# Minibinder design against an Azospirillum DUF1311 domain-containing protein

The target was a DUF1311 domain-containing protein from Azospirillum.

Target sequence: MTTRTRTVRWMAGTALLSVTLCATVGTGQAADGPGLAQRVLAQPAEPRPKDCDANMLSLKICAAAEFRQADKALNTAYQAARKEMPDDKARALLLDAQRAWLKYRDAMCEWEGDGLYRDGSMSGLVILNCLTRVTTEQAKALDNAIKP

Starting minibinder: MKTFEDFLKEIKEGKTPYPLVGSEIIGEAGKTREENIKILKDFYEKKGFKRDDIKVYFDEENPREILVKIKKNQFIFKITKDDKLKFLKAYSLQ

Co-folded model of the target and the binder:
């Protein structure tokens, strides 16, 4: 396997804050607010229960924790992929793709949780499961894309 | 087309199937939470799951919805307006 060559140009023009993708300003997913995933991540983390299966509240707290872990893994995978890009054009394409994917994540999981069944649901758990699943899949896709 | 039975077969084989969306009526709902727990445990036991592995949860914010958890697998049911148990969705946690 060969190590991919990197250019120094990424160091001059790219702040880590570009990877916080939707964190500092509205994402454009909602006209006047943060998207679904950012609303979930903005809530304070609850203390992890000793038994995640004890009751519905414990299931929800643990599901939120799983999504926070998946989101962290995605950010790590994105940073790794960014570092492996050969030039600024490739990094810009990756950023554009990631920004589009973040909008996709919000829309897909909103639909899966609230849209698919109009009579209401345990949408909090369904949404958190969707967010975790698609985020984990994207992190794996980014990691696989940079492997030889 | 994947069915509810296909989903059950996959999880018994130790697989992590893709989420399943359904609309299947599995029977009459019970009149109490205790009756619905029994109905759902009996239902999954007949499908070959150990009764002790079948956990049933209710949500006060969505009182007509029921979660059945069997190890890493979650099944969402609804009590319809005409008091049927309707399967809505199944998924596996990682």
């Amino acid at each position: 396997m060969t190590t991919r060559t990197r250019t120094v140009r990424w160091m001059a023009g790219t702040a880590l804050l570009s990877v916080t993708l939707c964190a500092t300003v509205g994402t454009g997913q909602a006209a006047d607010g943060p998207g679904l995933a950012q609303r979930v991540l903005a809530q304070p983390a609850e203390p992890r229960p000793k038994d995640c299966d004890a009751n519905m509240l414990s299931l929800k707290i643990c599901a939120a924790a799983e999504f926070r872990q998946a989101d962290k893994a995605l950010n790590t995978a994105y940073q790794a992929a960014r570092k492996e890009m050969p030039d600024d054009k490739a990094r810009a394409l990756l950023l554009d793709a990631q920004r589009a994917w973040l909008k996709y994540r919000d829309a897909m999981c909103e639909w899966e949780g609230d849209g698919l069944y109009r009579d209401g649901s345990m949408s909090g758990l369904v949404i958190l499961n969707c967010l975790t699943r698609v985020t984990t899949e994207q992190a794996k896709a980014l990691d696989n894309a940079i492997k030889p | 087309m994947k069915t509810f039975e296909d989903f059950l077969k996959e999880i018994k084989e130790g697989k992590t199937p893709y989420p399943l969306v359904g609309s299947e009526i599995i029977g009459e709902a019970g009149k109490t939470r205790e009756e619905n727990i029994k109905i759902l445990k009996d239902f999954y036991e007949k499908k070959g799951f150990k009764r002790d592995d079948i956990k049933v949860y209710f949500d006060e914010e969505n009182p007509r919805e029921i979660l059945v958890k069997i190890k890493k697998n979650q099944f969402i049911f609804k009590i319809t307006k005409d008091d049927k148990l309707k399967f809505l969705k199944a998924y596996s946690l990682q």

All structures and binding effects described here were computed, and none was measured.

## Trial 1: K89F

K89F improved predicted binding and was carried forward. On binder strand 5, Lys89 had formed a salt bridge with target Glu112 and rested against Val126. Phe89 gave up the salt bridge, kept Val126 and reached target Leu116 and Tyr117. Covering this largely nonpolar patch with a ring was probably worth more than the charge pair. Binder Glu65 and Gln74 also gained hydrogen bonds to target Tyr117 and Asn129, respectively.

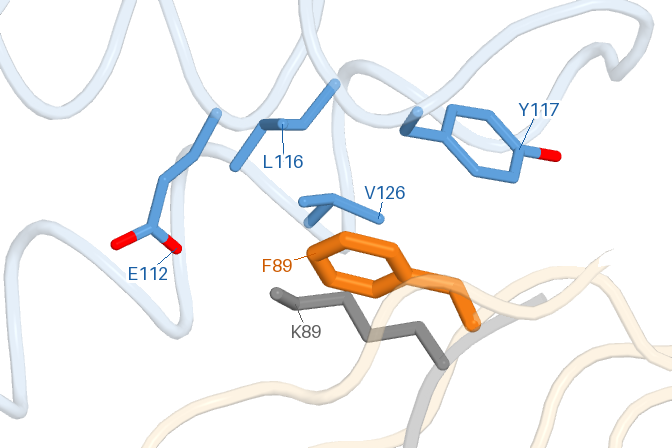
K89F beside target Glu112, Leu116, Tyr117 and Val126, with the old side chain in gray, the new one in orange and target residues in blue. Only one of the repeated predictions is pictured each time, with dashes for its possible hydrogen bonds; the text goes by what most predictions agree on, which may be fewer bonds.

## Trial 2: L67Y

With L67Y, the design was predicted to bind worse than the best design so far. Leu67, on binder strand 3, lay against target Met56 and Met122. Tyrosine kept both and added Leu59 and Leu125, but hydrogen bonds from binder Gln74 to target Asn129 and from binder Lys78 to the target Asp119 backbone disappeared. The larger side chain may have displaced the surrounding interface.

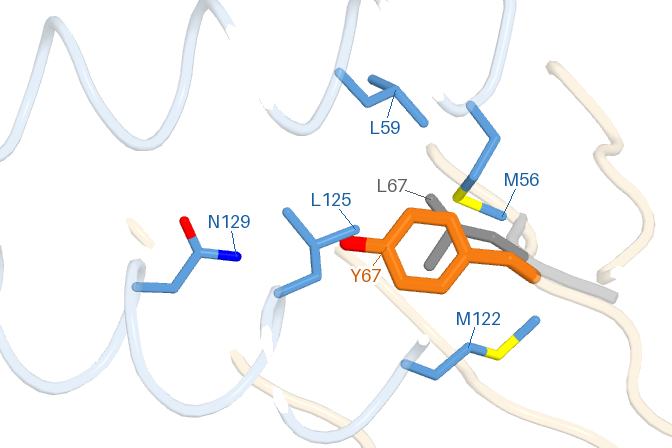
L67Y with target Met56, Leu59, Met122, Leu125 and Asn129.

## Trial 3: F89R

F89R weakened predicted binding. Arginine still touched target Leu116 and Tyr117, but lost Val126 and made no salt bridge with Glu112. Binder Val21 and Asn62 also lost contact with target Leu116 and Ser121, respectively. A flexible, charged side chain seemed a poorer cover for this patch than phenylalanine.

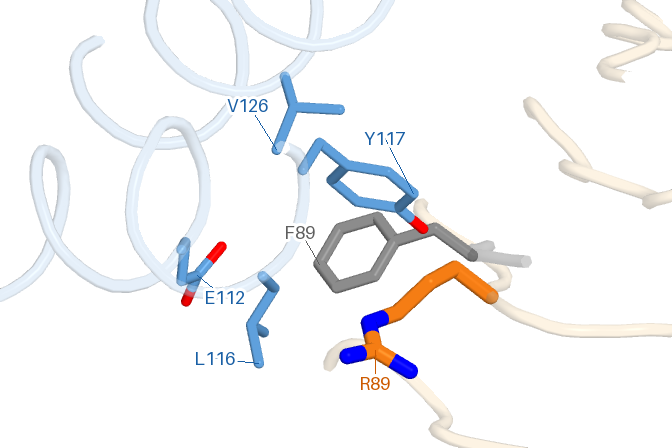
F89R with target Glu112, Leu116, Tyr117 and Val126.

## Trial 4: E65I

Predicted binding was reduced by E65I. From binder strand 3, Glu65 had hydrogen-bonded to target Tyr117 and to both the side chain and backbone of Ser121. Isoleucine, whose side chain cannot make such bonds, touched only target Met122. Binder Asn62 and Lys78 lost their hydrogen bonds to the same target loop, suggesting that Glu65 helped hold a wider polar network together.

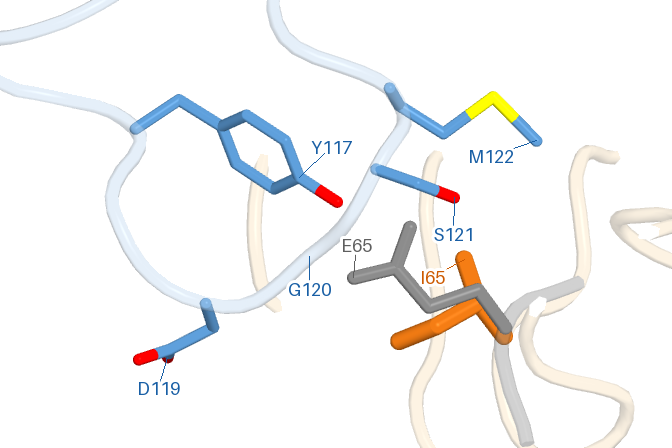
E65I with target Tyr117, Asp119, Gly120, Ser121 and Met122.

## Trial 5: L67S

L67S made the design far less likely to bind, by the model. Serine retained target Met122 but no longer reached Met56, and binder Gln74 lost its hydrogen bond to target Asn129. A small polar residue probably left the space between the methionines underfilled, which was more costly than the extra bulk of tyrosine.

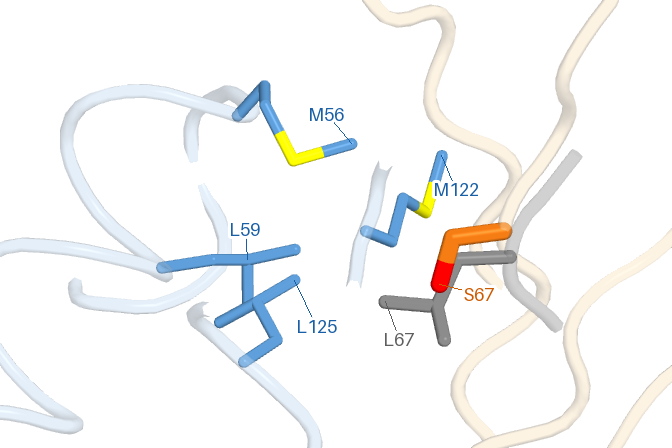
L67S with target Met56, Leu59, Met122 and Leu125.

## Trial 6: I76V

The I76V design had weaker predicted binding. Both isoleucine and valine at this strand 4 position contacted target Tyr117 and Met122, although binder Lys78 lost its hydrogen bond to the target Asp119 backbone. Being one carbon smaller, valine may have fitted the same partners less snugly.

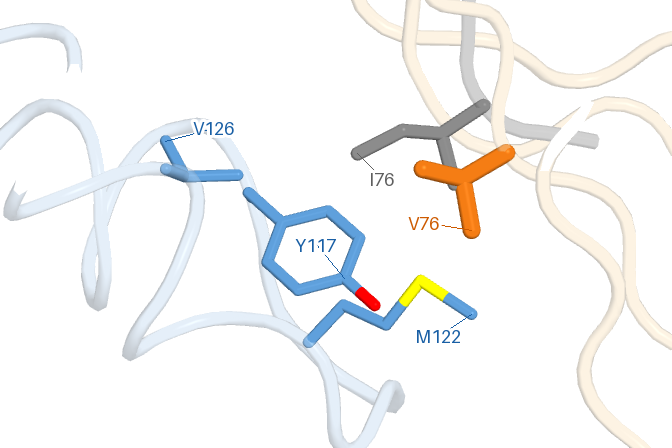
I76V with target Tyr117, Met122 and Val126.

## Trial 7: K55H

K55H left predicted binding essentially unchanged and was not kept. Lys55, on binder strand 2, had only grazed target Asp53, and histidine found no consistent partner. The position appeared to contribute little.

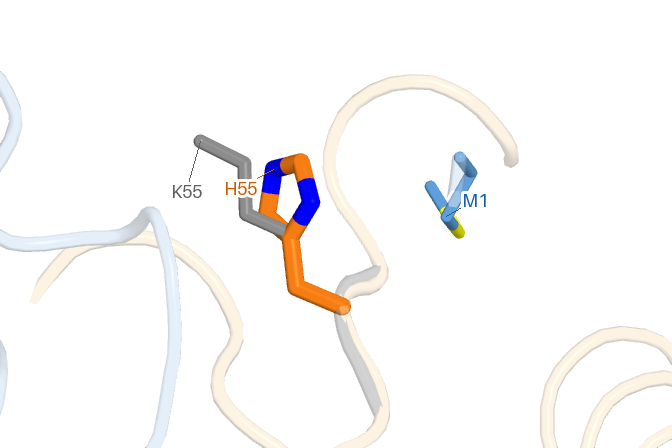
K55H, with the old binder laid onto the new pose and target Met1 drawn.

## Trial 8: L88I

The design was predicted to bind about as well with L88I, and leucine was retained. Leu88, on binder strand 5, brushed target Arg118, Asp119 and Gly120, whereas isoleucine brushed Tyr117. With such light contact, branching probably mattered little.

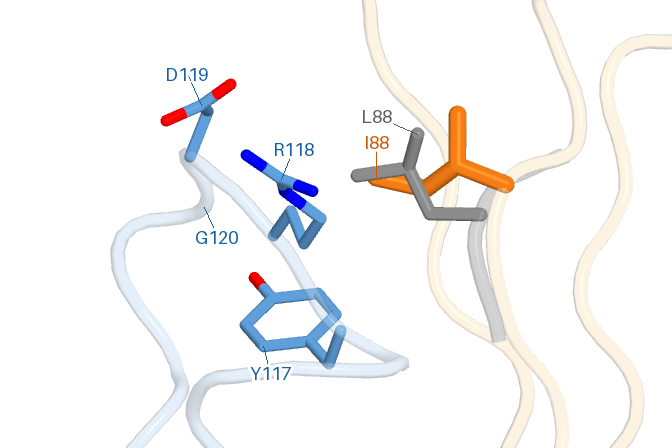
L88I with target Tyr117, Arg118, Asp119 and Gly120.

## Trial 9: L67F

L67F was inferior by the predicted score. Like tyrosine, phenylalanine extended the contacts from target Met56 and Met122 to Leu59 and Leu125. Binder Leu93 also gained target Thr132, so the contacts alone did not explain the decline. Since both rings fared worse, aromatic shape or bulk was a likelier cause than tyrosine's hydroxyl.

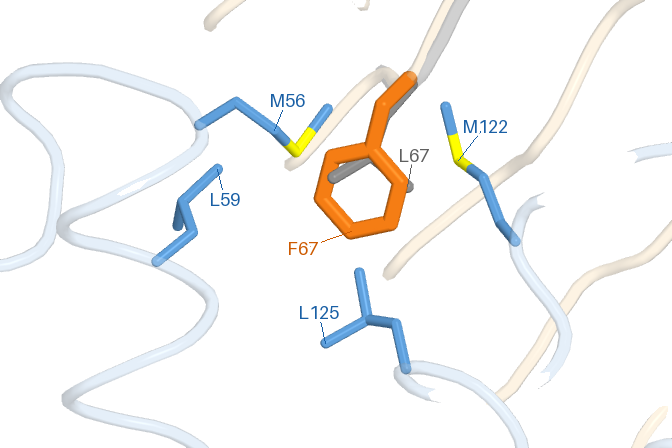
L67F with target Met56, Leu59, Met122 and Leu125.

## Trial 10: I76K

Predicted binding fell sharply with I76K. Lysine preserved isoleucine's contacts with target Tyr117 and Met122 and added Val126, but formed no salt bridge. The likely penalty was placing a charge among largely nonpolar residues. Together with the valine result, this suggested that the site needed both nonpolar character and sufficient volume.

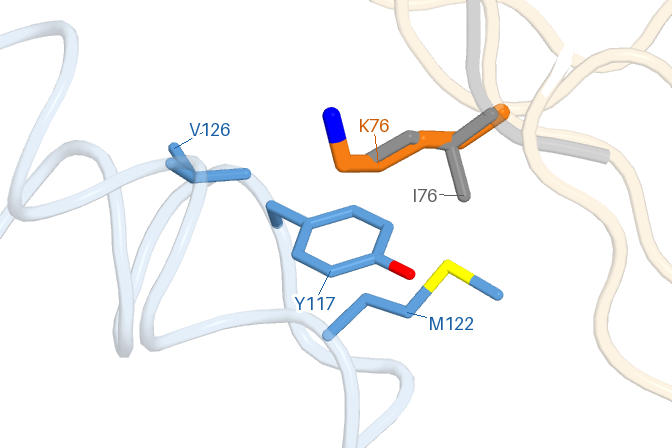
I76K with target Tyr117, Met122 and Val126.

## Trial 11: K69I

K69I made no clear difference to predicted binding and was set aside. On binder strand 3, it exchanged a salt bridge with target Asp53 for nonpolar contact with target Leu59, while binder Leu93 lost target Arg133. The gain and losses may have roughly cancelled.

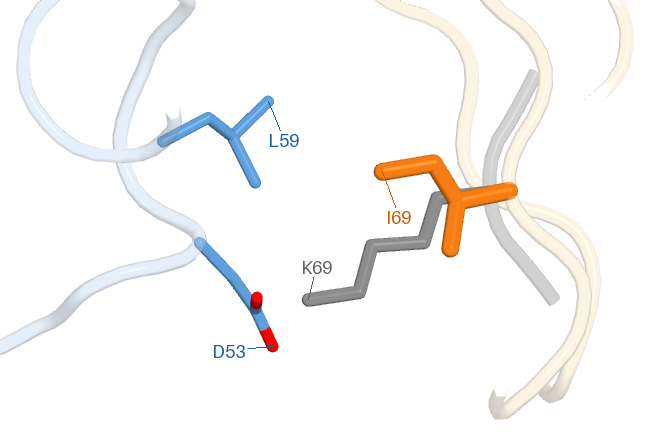
K69I with target Asp53 and Leu59.

## Trial 12: F58T

After F58T, predicted binding was about the same, so phenylalanine stayed. Either residue at this strand 2 position only skimmed target Met56, which probably explained the tolerance. Neighboring binder Asp59 gained a salt bridge with target Lys60, without evident benefit.

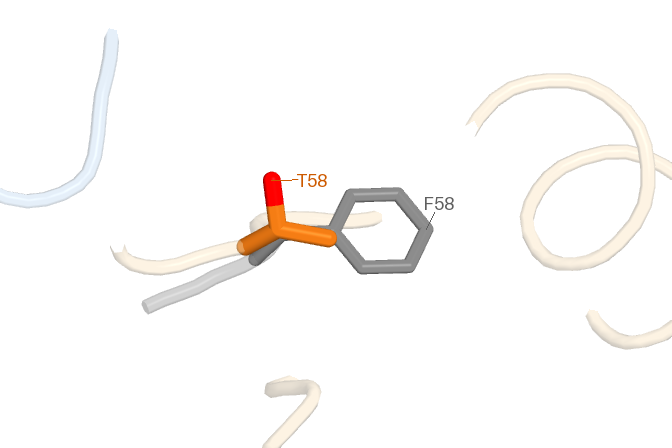
F58T, with no target residue close enough to be drawn.

## Trial 13: D59R

D59R was neutral for predicted binding and was not adopted. Asp59, on binder strand 2, had made only faint contact with target Met56, Lys60, Ser121 and Met122. Arginine hydrogen-bonded to the Ser121 side chain and backbone and lay against Met122. However, binder Asn62 stopped packing against target Ser121, and binder Glu65 lost its bond to target Tyr117. Arginine may simply have competed with existing partners of this loop.

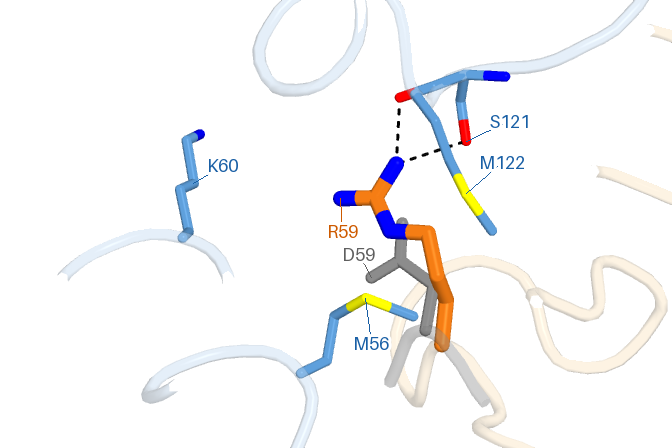
D59R with target Met56, Lys60, Ser121 and Met122.

## Trial 14: F89T

The model rated the design less likely to bind with F89T. Threonine kept target Tyr117 but lost Leu116 and Val126. Binder Leu67 also lost target Met56, and binder Gln74 and Tyr91 lost their hydrogen bonds to target Asn129. Threonine was apparently too short to span the patch, which only phenylalanine had covered fully among the residues tried.

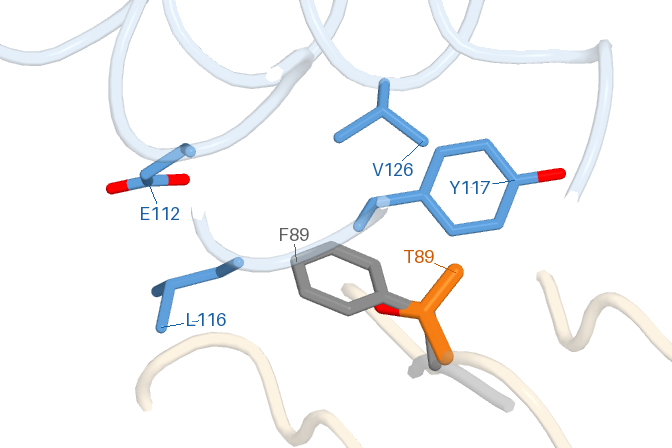
F89T with target Glu112, Leu116, Tyr117 and Val126.

## Trial 15: Y91F

Y91F strengthened predicted binding and was kept. Tyr91, on binder strand 5, had contacted target Val126 and Asn129 and hydrogen-bonded to the latter. Phenylalanine lost that bond but kept both contacts and added target Leu125, suggesting that removing the hydroxyl let the ring settle against the helix.

Other changes may have contributed. The binder Ser92 backbone gained a hydrogen bond to target Asn129, binder Lys72 formed a salt bridge with target Glu66, and binder Leu93 traded target Asn129 for Thr132. Binder Gln74 and Glu65 lost their bonds to target Asn129 and Tyr117, respectively.

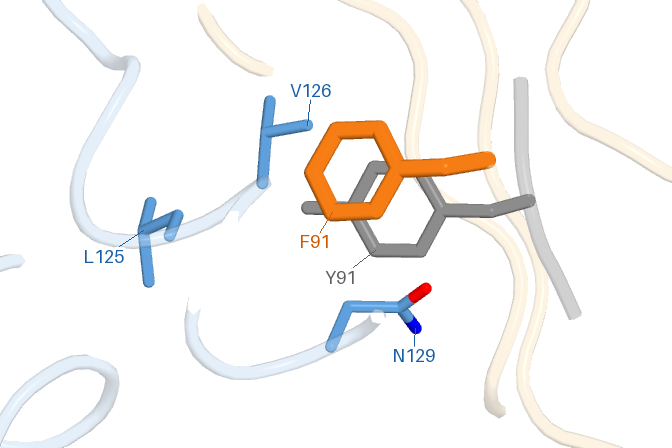
Y91F with target Leu125, Val126 and Asn129.

## The final design and what the predictions favor

The best design overall was K89F/Y91F. It was predicted to bind far better than the starting design, with a confidently modelled interface.

Final sequence: MKTFEDFLKEIKEGKTPYPLVGSEIIGEAGKTREENIKILKDFYEKKGFKRDDIKVYFDEENPREILVKIKKNQFIFKITKDDKLKFLFAFSLQ

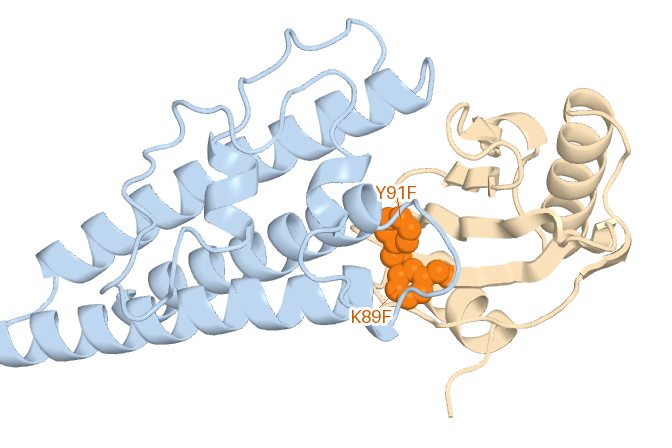
The final complex, with the target in pale blue, the binder in pale orange and the side chains changed by K89F/Y91F as orange spheres.

The predictions favored a closely fitted nonpolar center. Binder positions 89 and 91 did best with phenylalanine, together covering target Leu116, Tyr117, Leu125 and Val126. Binder position 67 favored leucine against target Met56 and Met122, and position 76 favored isoleucine against target Tyr117 and Met122.

At the edge, binder position 65 favored glutamate over isoleucine, probably for its hydrogen bonds to target Ser121. Binder Tyr57, Asn62, Lys72 and Lys78 made further polar contacts but were never substituted. Binder positions 55, 58, 59, 69 and 88 each tolerated the one substitution tried.

Above all, the predictions argued against serine at binder position 67 and lysine at 76. They also disfavored aromatic rings at 67, valine at 76, and lysine, arginine or threonine at 89. Additional contacts were no guarantee of better predicted binding, and matching size and polarity to each site appeared to matter more.